# Mutating an antibody Fv against ribosomal protein S16

The surface this antibody covers on ribosomal protein S16 of Vermamoeba vermiformis is a largely helical patch in the C-terminal part of the target sequence. Leucines and isoleucines lie among serines there, with loop backbone at the edges. All structures and outcomes here come from a prediction model rather than measurement, and real binding may differ.

Target sequence: MPAKKIIIRFERIGRYKAPLYNVVVVKGNKKHHTKFYSKIGLYVPLYTNRFFFMNLKELSFWLSRGAQIRGRLSKLIINLLSFN

Starting Fv: VH: DVQLQESGPSLVKPSQTLSLTCSVTGDSITNRSWSWIRKFPGNRLEYMGYVSKKGNTYYNPSLKSRISITRDTSKNQYYLDLNSVTTEDTATYYCANKDLEYWGQGTLVTVSA VL: DIVLTQSPATLSVTPGNSVSLSCRASQSVGTKLHWYQQKSHESPRLLIKYYLLRESGIPSRFSGSGSGTDFTLSINSVETEDFGMYFCQQSRTSPYTFGGGTKLEIK

Numbering is sequential along each chain, with no antibody scheme applied. Binder residues are marked VH or VL, and each step is compared with the incumbent, the best design so far.

At the start, the modelled contacts all come from VL. In CDR-L1, VL T31 and K32 hydrogen-bond to the backbone of target L81 and S82, respectively. In CDR-L2, VL Y50, L52 and L53 rest against the helices, while VL R54 hydrogen-bonds to the backbone of target L63 and A67. Framework residues VL K49, S60 and S63 touch target I78, G66 and S64, respectively.

## Step 1: VL R54E/R92K

In complex with the target, R54E/R92K is predicted to be affinity-neutral. VL E54 loses the arginine's hydrogen bonds to target L63 and A67, and VL S60 leaves target G66. In CDR-L3, VL K92 only grazes target N84, as the arginine does. The contacts do not explain why these losses cost so little. The incumbent stays.

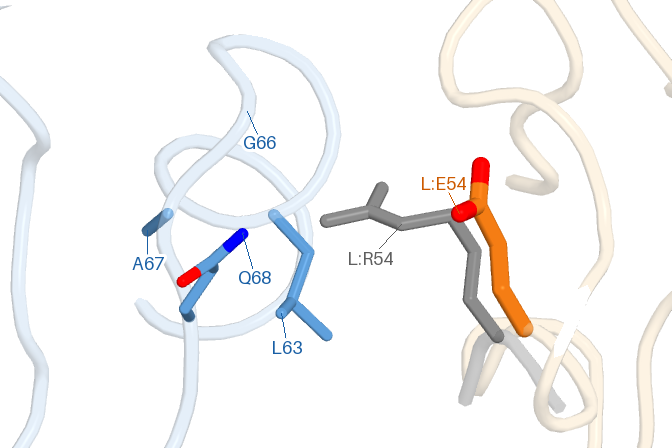
VL R54E beside target L63, G66, A67 and Q68, with the old side chain gray, the new one orange and target residues blue. Dashes in these pictures mark polar contacts in a single prediction; the discussion ignores those that don't recur across predictions.

## Step 2: VL T93N

Predicted binding with T93N improves. Neither threonine nor asparagine at this CDR-L3 position keeps a stable contact with the target, so any effect is presumably indirect, perhaps through the shape of the loop. T93N is carried forward.

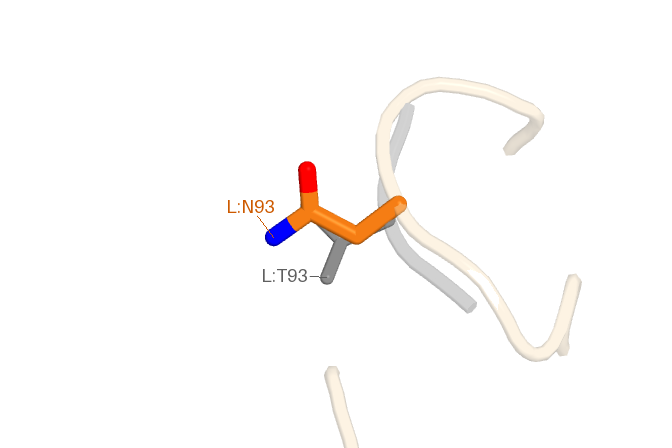
VL T93N, with no target residue close enough to draw.

## Step 3: VL Y50L

Against this target, Y50L is computed to be strongly unfavorable. VL Y50 lies against target L81 and S82, whereas the leucine meets target L56 and L81 in a different pose. Leucine is hydrophobic but lacks the flat ring and polar tip, which may help seat the binder. The incumbent keeps its tyrosine.

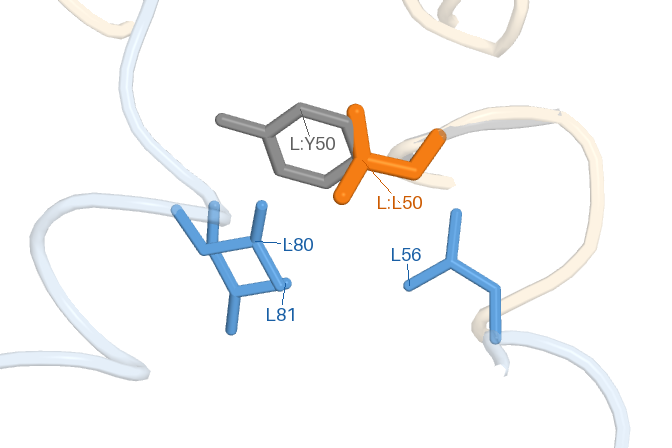
VL Y50L near target L56, L80 and L81, with the old binder laid onto the new pose.

## Step 4: VL G30L/Y50N

The takeaway for G30L/Y50N is that modelled binding holds steady. VL L30 gives up the glycine's faint contact with target N84. VL N50 loses target S82 but stays against target L81 and hydrogen-bonds to its backbone, again in an altered pose. That bond may compensate for the missing ring, although the pairing obscures each mutation's share. Neither is kept.

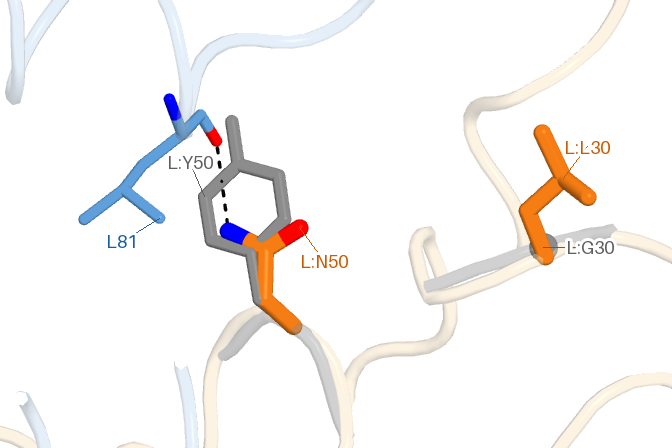
VL Y50N and G30L with target L81, the old binder laid onto the new pose.

## Step 5: VL G30R/E55D

The affinity of G30R/E55D is estimated to be higher than the incumbent's. VL R30 merely brushes target N84, like the glycine, and VL position 55 makes no lasting contact as either acid. Arginine could suit the carboxylate at the end of the target chain, but the contacts do not account for the gain or assign it to either mutation. Both are carried forward.

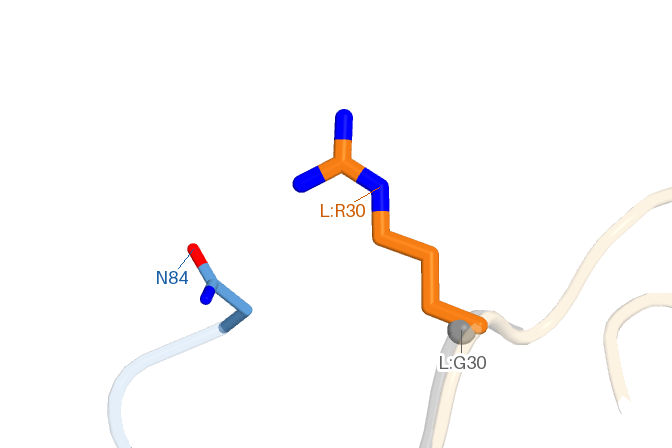
VL G30R beside target N84.

## Step 6: VL R54L

The expected consequence of R54L is weakened binding. VL R54 hydrogen-bonds to the backbone of target L63 and A67, while leucine, with no side-chain donor, makes no stable contact. Losing those bonds is a plausible cost, although the paired mutations of step 1 lose them without penalty in an earlier design. The arginine stays.

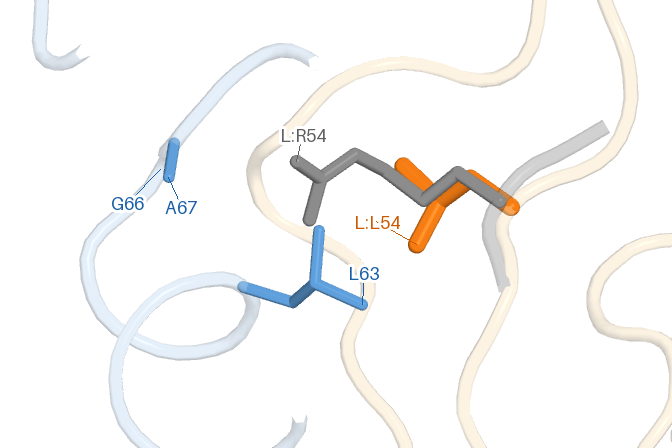
VL R54L near target L63, G66 and A67.

## Step 7: VL R54K

In the modelled complex, R54K is an affinity-reducing mutation. VL K54 keeps the positive charge but only skims target L63, and the backbone hydrogen bonds disappear. Charge alone seems insufficient, perhaps because arginine's longer reach and broad guanidinium group are better at bridging backbone oxygens. The incumbent is unchanged.

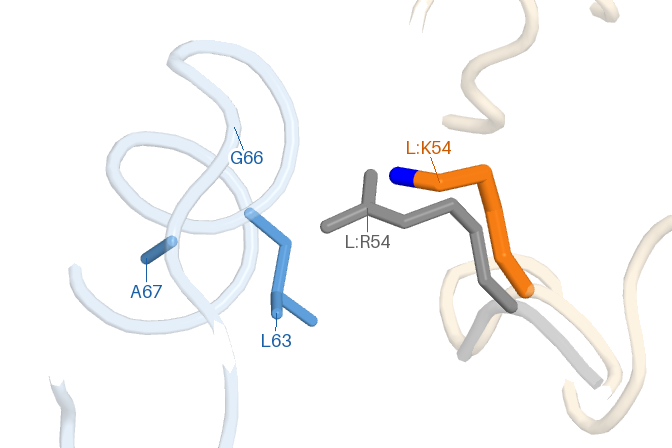
VL R54K near target L63, G66 and A67.

## Step 8: VL L52P

Computed binding with L52P worsens. In the incumbent, VL L52 sits against target L59, S60 and L63. Proline keeps target S60 and L63 but trades L59 for L81. Its short ring probably fills this hydrophobic site less well and may also strain CDR-L2. The leucine is retained.

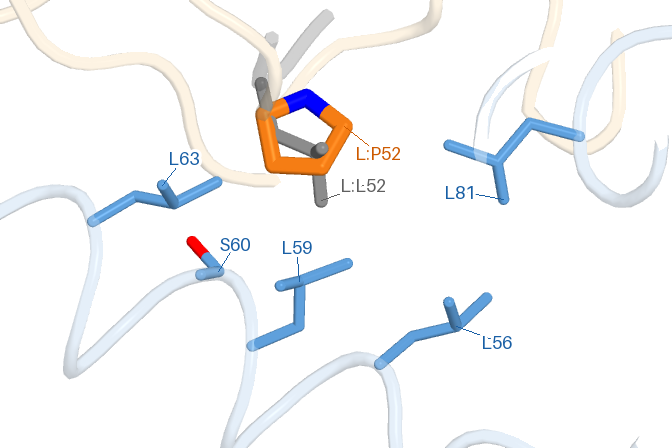
VL L52P among target L56, L59, S60, L63 and L81.

## Step 9: VL S94L

S94L is predicted to have essentially no effect on target binding. This CDR-L3 position stays off the target as either serine or leucine, so the added hydrophobic surface has nothing there to bury itself against. The mutation is dropped.

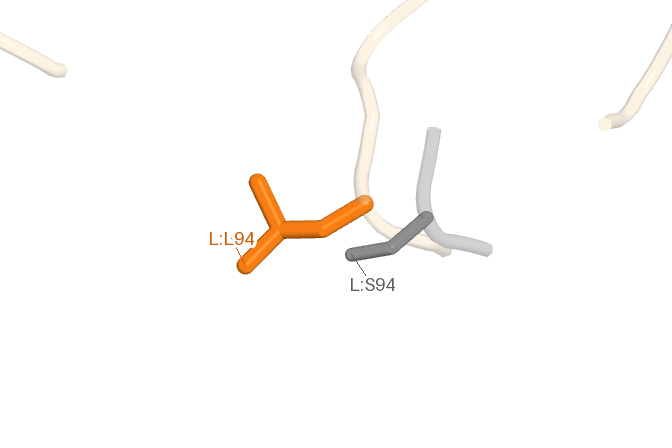
VL S94L, with no target residue near enough to be shown.

## Step 10: VL T31K

For T31K, the takeaway is that expected binding stays level. VL T31 touches target L81 and hydrogen-bonds to its backbone. Lysine loses the bond but stretches across target L56, L81 and N84, while VL L52 slips off target S60. The wider contact may roughly balance these losses. The incumbent stands.

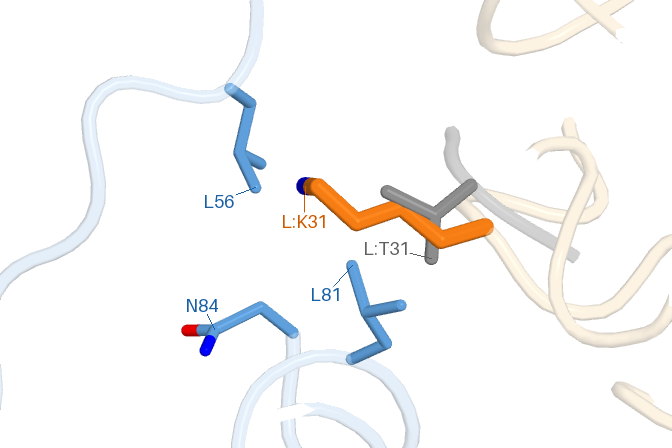
VL T31K with target L56, L81 and N84.

## Step 11: VL R54V

The estimated affinity of R54V is far lower than the incumbent's. Short and nonpolar, VL V54 replaces the bonds to target L63 and A67 with no sustained contact. Leucine loses the same bonds at less cost, so valine's branching next to the backbone may also disturb the loop. VL R54 remains.

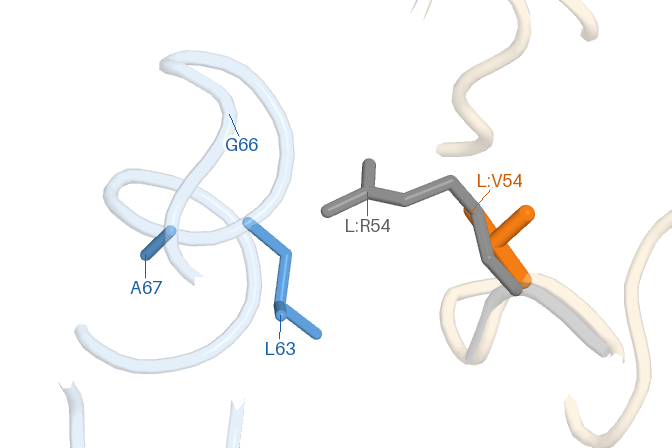
VL R54V near target L63, G66 and A67.

## Step 12: VL K32R/Y50K

The modelled consequence of K32R/Y50K is weaker binding. VL K32 simply rests against target S82 in this incumbent, whereas arginine hydrogen-bonds to its backbone. VL K50 keeps the tyrosine's contacts with target L81 and S82, and VL T31 gains target N84. The contacts do not explain the decline. A flexible lysine may be a poor substitute for the ring, but neither mutation is isolated. Both are discarded.

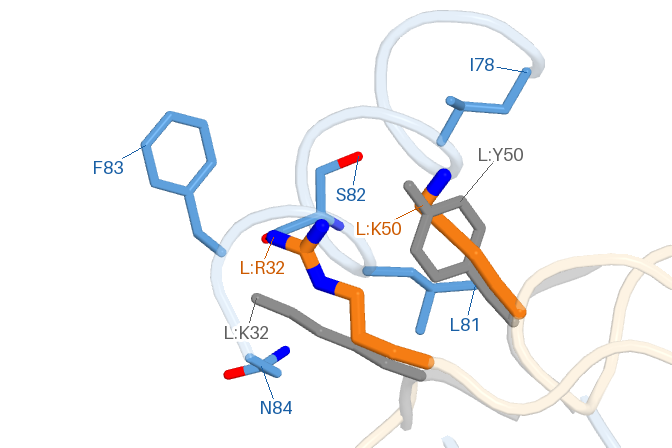
VL Y50K and K32R beside target I78, L81, S82, F83 and N84.

## Step 13: VL L53M

For the bound Fv, L53M is predicted to be affinity-enhancing. VL L53 nestles against target I77, I78 and L81. Methionine keeps these and also reaches I69 on a target strand, while VL T31 picks up target N84. The longer, unbranched side chain probably fills the hydrophobic hollow more completely. L53M joins the incumbent.

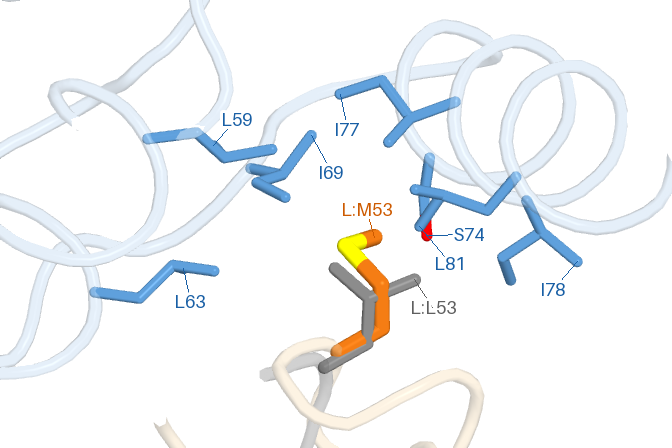
VL L53M among target L59, L63, I69, S74, I77, I78 and L81.

## Step 14: VL L52F

Predicted binding with L52F worsens sharply. VL F52 retains the leucine's contacts with target L59, S60 and L63 and adds L81, but VL R30 loses its hold on target N84. The rigid ring may crowd the site and displace its neighbors. Together with proline, this suggests that fit matters more here than hydrophobicity alone. VL L52 stays.

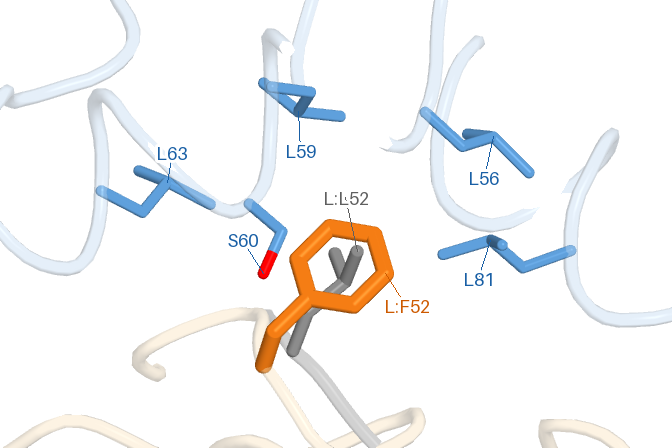
VL L52F among target L56, L59, S60, L63 and L81.

## Step 15: VL R30Y/M53Q

R30Y/M53Q is computed to be highly unfavorable against the target. VL R30 lies against target N84, which tyrosine scarcely reaches. VL Q53 keeps target I69 and I78, loses I77 and L81, and hydrogen-bonds to the backbone and side chain of target S74. Those bonds may not repay placing an amide among hydrophobic residues, though either mutation could drive the loss. Neither is adopted.

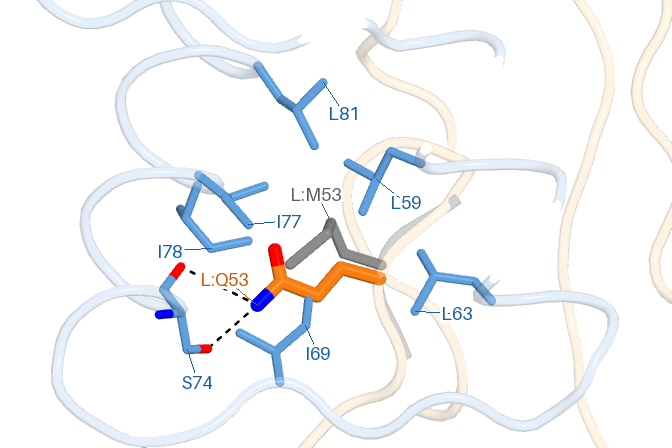
VL M53Q among target L59, L63, I69, S74, I77, I78 and L81.

## Step 16: VL R30E/Y51W

The takeaway for R30E/Y51W is that expected binding deteriorates badly. VL E30 is left with a glancing contact to target N84. VL W51 presses against target L56, where the tyrosine only brushes L56 and L81. VL T31 also loses target N84, and VL K32 loses its backbone bond to target S82. Charge reversal near the target's C-terminus, the larger ring, or both may unsettle CDR-L1. The incumbent stays.

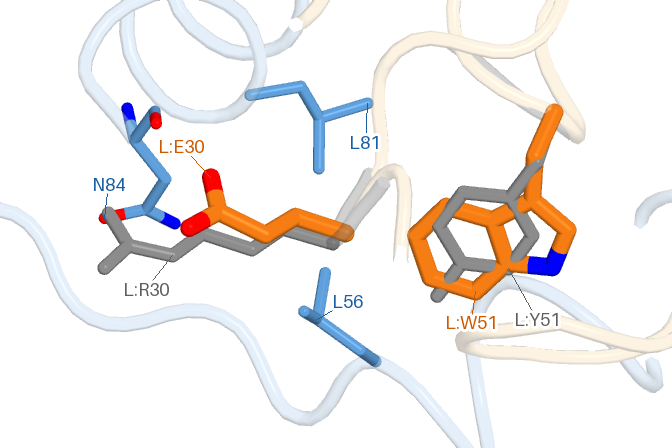
VL Y51W and R30E with target L56, L81 and N84.

## The resulting design

The best design comes from step 13 and carries VL G30R/L53M/E55D/T93N, with VH unchanged. It is predicted to bind far better than the starting Fv, and its interface is modelled with confidence.

Final Fv: VH: DVQLQESGPSLVKPSQTLSLTCSVTGDSITNRSWSWIRKFPGNRLEYMGYVSKKGNTYYNPSLKSRISITRDTSKNQYYLDLNSVTTEDTATYYCANKDLEYWGQGTLVTVSA VL: DIVLTQSPATLSVTPGNSVSLSCRASQSVRTKLHWYQQKSHESPRLLIKYYLMRDSGIPSRFSGSGSGTDFTLSINSVETEDFGMYFCQQSRNSPYTFGGGTKLEIK

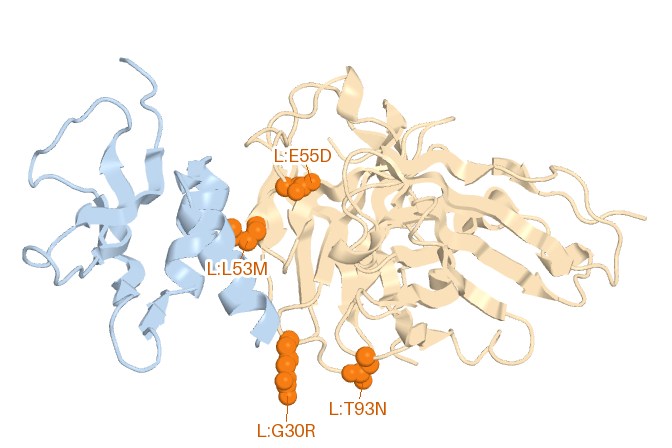
The final complex, with the target pale blue, the binder pale orange and side chains that differ from the start as orange spheres.

## What this target wants from a binder

The predictions favor well-fitted hydrophobic side chains in CDR-L2, flanked by hydrogen bonds to the target backbone. Methionine suits VL 53, reaching target I69 as well as I77, I78 and L81. Leucine suits VL 52, against target L59, S60 and L63. Tyrosine is the safest choice at VL 50, over target I78, L81 and S82, although asparagine is tolerated alongside VL G30L in another pose.

At one edge, the predictions favor arginine at VL 54 for the backbone of target L63 and A67, with the neutral VL R54E/R92K pair an unexplained exception. At the other, VL T31 and K32 bond to the backbone of target L81 and S82, with lysine also tolerated at VL 31, and VL R30 covers target N84. VL N93 and D55 are retained without direct contacts, and the benefit of VL R30 and D55 is established only for the pair.

The modelled results argue against leucine at VL 50, proline or phenylalanine at VL 52, and leucine, lysine or valine at VL 54. They also disfavor VL K32R/Y50K, R30Y/M53Q and R30E/Y51W as combinations. On this surface, an added contact or hydrogen bond does not by itself predict tighter binding.